# A Minibinder on the Strands and Loops of 5-Hydroxyisourate Hydrolase

An asparagine stood out on one strand of our target, 5-hydroxyisourate hydrolase: it formed hydrogen bonds with both the side chain and the backbone of a histidine in the starting binder. Around it lay leucines, tyrosines and small polar residues. Every structure here was predicted, and every change in binding came from a computer model's assessment of those structures, with nothing measured.

The target's sequence was: MNKPHISTHILDTSLGNPVPDVSIKLYKYYKTTWSFISESKTLSNGRCEDLLQVANETLTADRYKLVFEVKKYFDSTNTNSLYPEIDVIIEIKNADQNYHLPLLLNPYGYSTYRGS

The starting minibinder, 70 residues long, was: SAAAEWLGGELAQNAQILKQWVAHARNAIAHGGGTPKGRRFNQEVLREVLRRVTDPEKKRVAREGLRALS

Each round made replacements in the baseline, meaning the best design up to that point.

## Helix 2 and its flanking helices

Round 1 tried E10→N/H24→W, and predicted binding was weaker. The binder's E10 had hydrogen-bonded to target S116, while its H24, on helix 2, had bonded to target T13, N106 and the L104 backbone. The variant could not be placed reliably, so crowding by the larger tryptophan was only one possible cause.

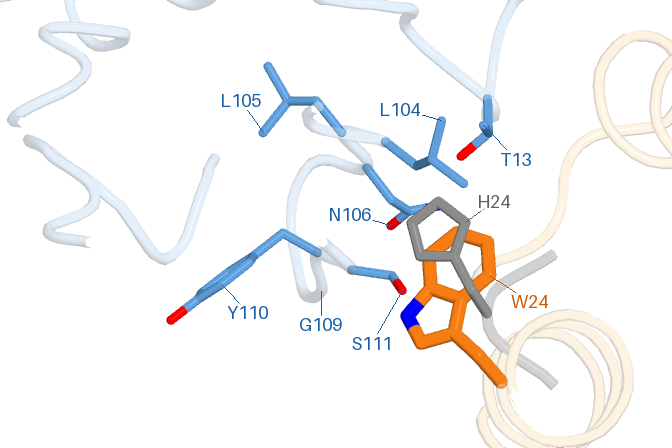
H24→W is shown with the old side chain gray, the new one orange and target residues, including T13, L104 and N106, blue. These views use one predicted model apiece and draw its polar contacts as dashes; the discussion ignores those that don't recur across predictions.

In round 2, H24→M/F41→L was predicted to weaken binding. Methionine could not reproduce the histidine's side-chain hydrogen bonds, and leucine removed a helix 3 ring that had rested against target T13 and G16. With no dependable model of the complex, I could not tell whether either loss was responsible.

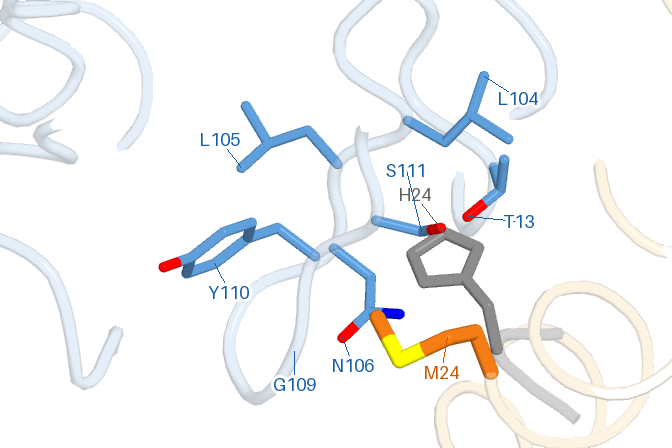
H24→M is shown among target T13, L104, N106 and Y110.

With N27→R/F41→V in round 3, predicted affinity fell. Binder N27 had only grazed target Y108 and G109, and the new arrangement was uncertain. Both variants lacking the binder's F41 had now fared worse, which suggested a use for its ring, although neither replaced it alone.

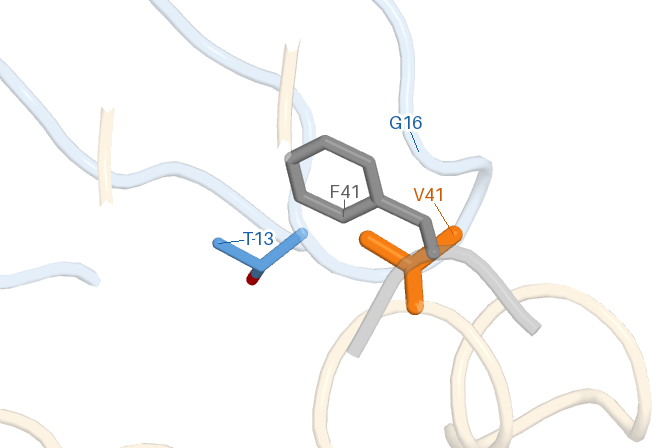
F41→V appears beside target T13 and G16.

Round 4, A25→S/N27→H, left predicted binding about the same. Both binder positions had been at the fringe, and neither new side chain held a lasting contact. Binder Q20 lost its hydrogen bonds to target S111 and T112, while binder H24 traded target T13 for S111, so this polar network seemed to have some slack.

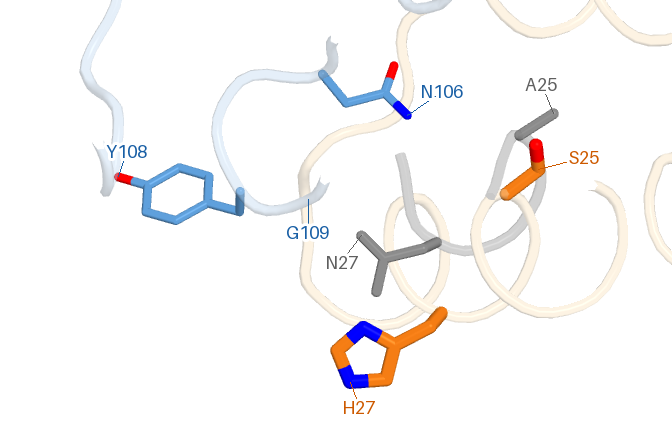
A25→S/N27→H is drawn with target N106, Y108 and G109.

The pair in round 5, W6→N/I17→E, was expected to hurt. On helix 1, W6 had covered target H9, L11 and P102, and on helix 2, I17 had leaned against target Y113. Polar side chains plausibly suited these largely nonpolar contacts less well, but no trustworthy structure emerged to support that reading.

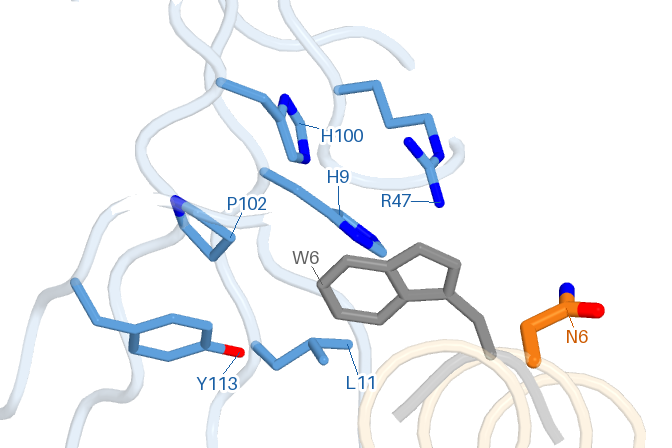
W6→N is shown near target H9, L11 and P102.

## The rim of the interface

Round 6 brought A28→L/K37→T, with little change in predicted affinity. Leucine kept the alanine's contact with target N106 and also reached S14, whereas the short threonine gave up most of the lysine's contact with target L15. The gain and loss may have cancelled.

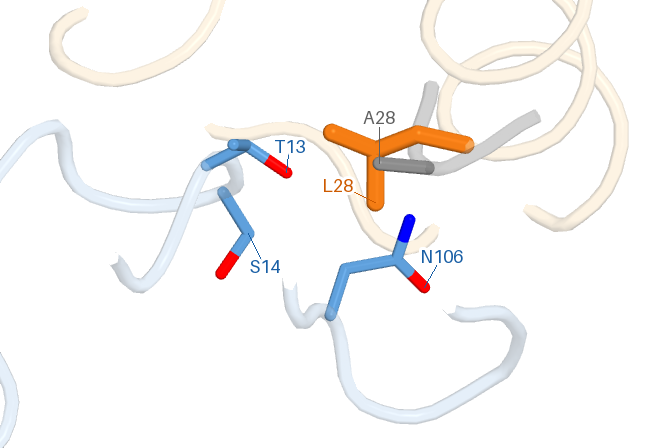
A28→L appears with target T13, S14 and N106.

For H31→Y/G38→Y, in round 7, predicted binding was weaker. Binder H31 had lain against target Y108, and binder G38 had skimmed the target's T13 to L15 loop. A tyrosine may not have fitted where glycine sat so close, though the variant's placement was too uncertain to say.

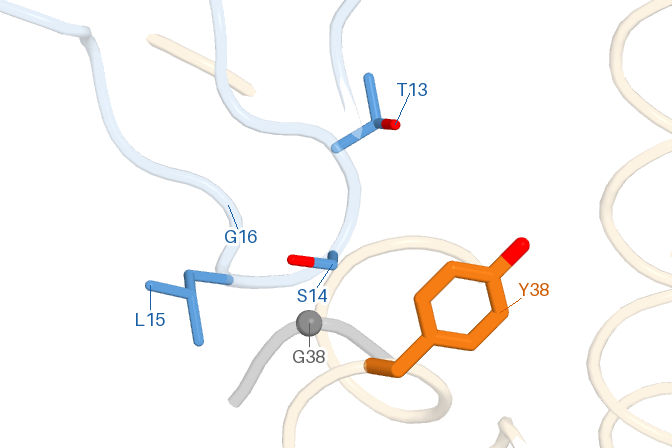
G38→Y is drawn beside target T13, S14, L15 and G16.

Round 8 made a single replacement, Q13→V, and predicted affinity held roughly level. The glutamine had only brushed target S116, and valine found no stable partner. Elsewhere, binder E10 lost its bond to the side chain of target S116 but kept the one to its backbone. The starting design remained the baseline.

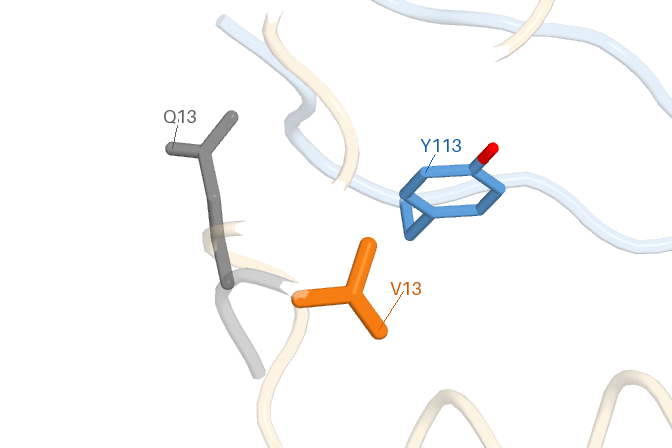
Q13→V is shown near target Y113, with the old binder laid onto the new pose.

In round 9, A3→D was predicted to strengthen binding greatly. Alanine had scarcely reached target L11, whereas aspartate settled against it. Farther away, binder N27, T35 and N42 gained hydrogen bonds to the backbones of target Y108, S14 and T13, respectively, although binder L7 slipped off target L11 and binder A28 off target N106.

The aspartate made no salt bridge to the target, and its own contact hardly explained so large an effect. Aspartate is often favorable near the start of a helix, so it may have steadied helix 1 and adjusted how the whole binder sat. This variant became the baseline.

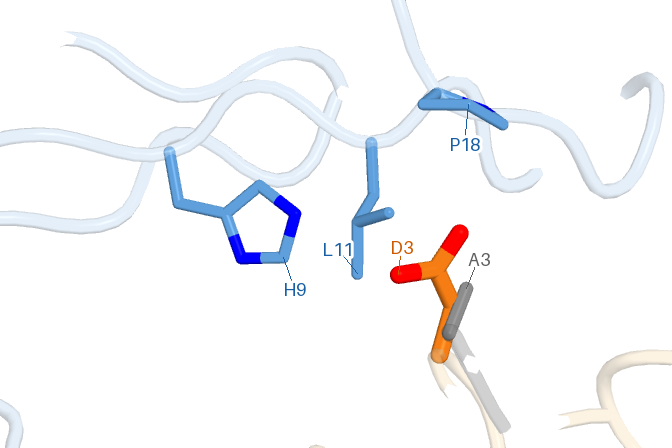
A3→D appears with target H9, L11 and P18.

## The strand surface from target L104 to Y113

Round 10 combined W21→F/H24→L, and predicted affinity rose sharply. Phenylalanine kept only a trace of the tryptophan's contact with target L104. Leucine gave up the histidine's side-chain hydrogen bonds but nestled against target L104, N106, G109 and Y110, with its backbone still bonded to N106.

My inference was that this patch preferred a well-fitted nonpolar side chain, since burying a polar one carries the cost of stripping away its water. The replacements came together, however, so neither could take sole credit. Both were carried forward.

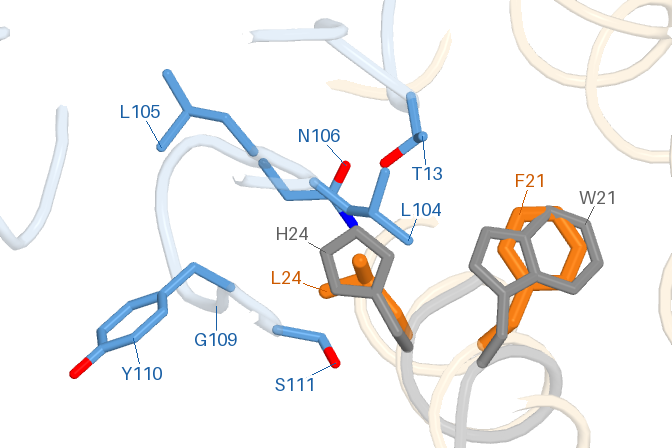
W21→F/H24→L is shown among target T13, L104, N106, G109 and Y110.

Round 11's I17→A/G33→V was expected to help. Alanine still reached target Y113, despite its smaller size. In the binder's loop, G33 had made a backbone hydrogen bond to target S14, and valine instead lay against target P107 and Y108, whose rings offered a plausible nonpolar seat. Binder Q20 also gained a bond to the backbone of target T112, and binder K37 one to target N17. The pair joined the baseline.

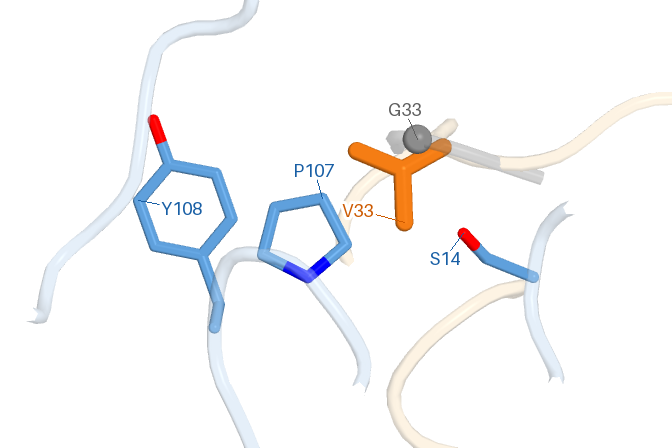
G33→V is drawn with target S14, P107 and Y108.

After Q20→L/L24→S in round 12, predicted binding was much weaker. Leucine at binder position 20 touched target S111 but could not make the glutamine's hydrogen bonds to S111 and T112. Serine at binder position 24 added a bond to target N106 while surrendering the leucine's snug contacts. Because losing the glutamine's bonds had been tolerated in round 4, I suspected the vacated patch more, though the pair could not settle that.

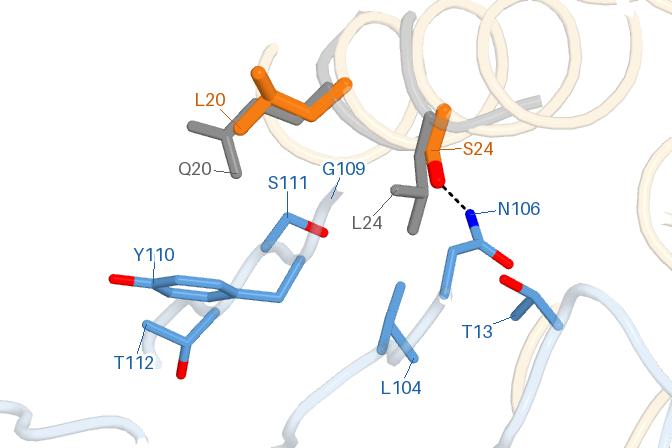
Q20→L/L24→S appears beside target L104, N106, Y110, S111 and T112.

## The target's tail, loops and the strands between

Round 13, G8→A/E10→D, made no appreciable difference to predicted binding. Binder position 8 had no regular partner before or after. The shorter aspartate preserved the glutamate's hydrogen bonds to Y113 and S116 in the target's tail, while lying less closely against G115 and S116. Either acid seemed adequate, and the baseline stayed as it was.

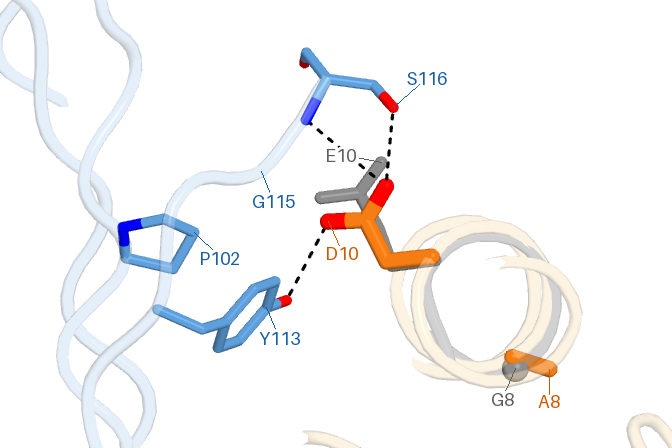
G8→A/E10→D is shown with target Y113, G115 and S116.

With H31→R/G34→L in round 14, predicted affinity hardly moved. Arginine took over the histidine's place against target Y108, and leucine made fuller contact with target S14 than glycine had. Binder N27 lost its bond to the backbone of target Y108, perhaps offsetting the added contact. The pair was not kept.

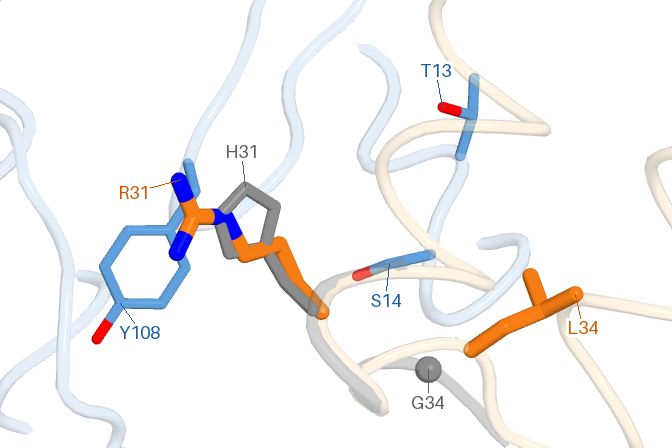
H31→R/G34→L is drawn near target T13, S14 and Y108.

In round 15, L24→I/N42→K was predicted to weaken binding. Isoleucine, which branches closer to the backbone than leucine, lost the contact with target L104 and the backbone bond to target N106. Lysine rested against target T13 without the asparagine's hydrogen bond, and binder Q20 and N27 lost their bonds too. Shape may therefore have mattered at binder position 24, though the lysine could have shared the blame.

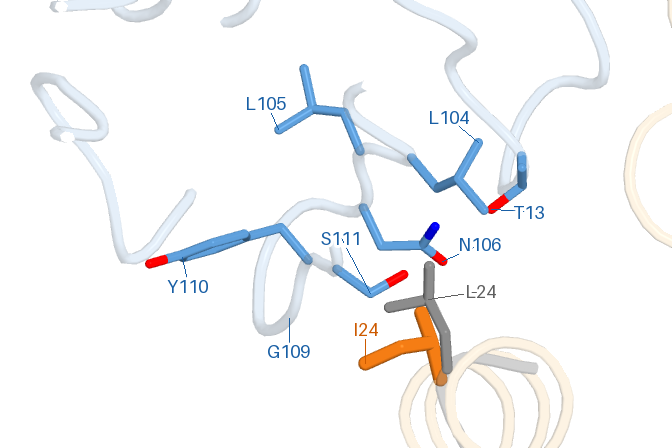
L24→I appears among target L104, N106, G109 and Y110.

Round 16 paired W6→Y/E10→V, and predicted affinity fell. Tyrosine merely skirted target H9, R47 and H100, where tryptophan had spread across H9, L11 and P102. Valine still met target Y113 but lacked the acid's hydrogen bonds to the tail. Helix 1 thus appeared to have loosened at both positions, and either could have accounted for the fall.

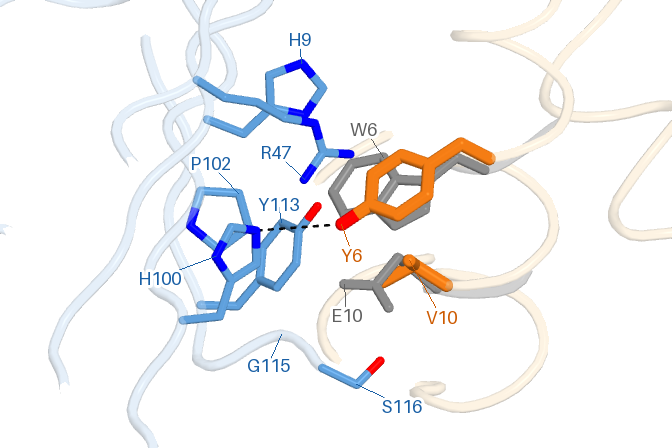
W6→Y/E10→V is shown with target H9, R47, H100, Y113 and S116.

For round 17, H31→M/G34→K, predicted binding was essentially unchanged. Methionine lay against target Y108, as histidine and arginine had, and lysine only brushed target T13 and S14. Binder T35 gained a bond to the target's backbone while binder N27 lost one. Both replaced positions seemed permissive, and the baseline stood.

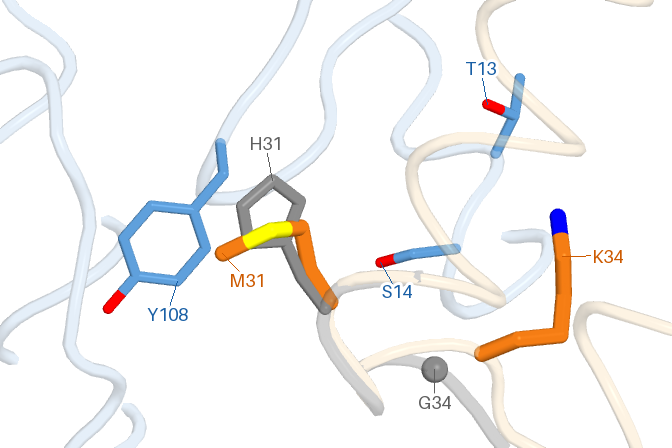
H31→M/G34→K appears beside target T13, S14 and Y108.

## The interface as a whole

The best design overall came from round 11. It carried A3→D/I17→A/W21→F/H24→L/G33→V, and its predicted binding was far stronger than that of the start.

Its sequence was: SADAEWLGGELAQNAQALKQFVALARNAIAHGVGTPKGRRFNQEVLREVLRRVTDPEKKRVAREGLRALS

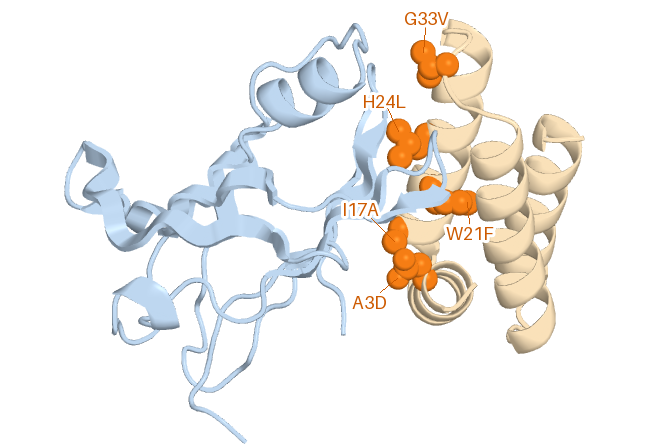
The whole final complex is shown with the target pale blue, the binder pale orange and the side chains that differ from the start as orange spheres.

So what did this target want? At the center, the predictions favored leucine at binder position 24, fitted against target L104, N106, G109 and Y110 and accompanied by phenylalanine at binder position 21. On helix 1, they favored aspartate at 3, the only gain traced to a single replacement, along with tryptophan at 6 and an acid at 10 to bond with the target's tail.

Around that center, the preferred binder had valine at 33 against target P107 and Y108, together with alanine at 17. It kept its F41 ring, and its Q20, N27, T35 and N42 bonded to the target's backbone, though some of those bonds appeared dispensable. Binder positions 8, 13 and 34 tolerated the replacements tried, and position 31 accepted arginine or methionine.

The cautions all came from paired replacements, so they were less certain for any one position. The predictions disfavored binders with a smaller side chain at 6 or 41, a neutral one at 10, or tyrosine in place of the glycine at 38. At binder position 24, variants with tryptophan or methionine trailed the histidine baseline, and those with serine or isoleucine trailed the leucine baseline, suggesting that this patch rewarded a particular shape as well as nonpolar character.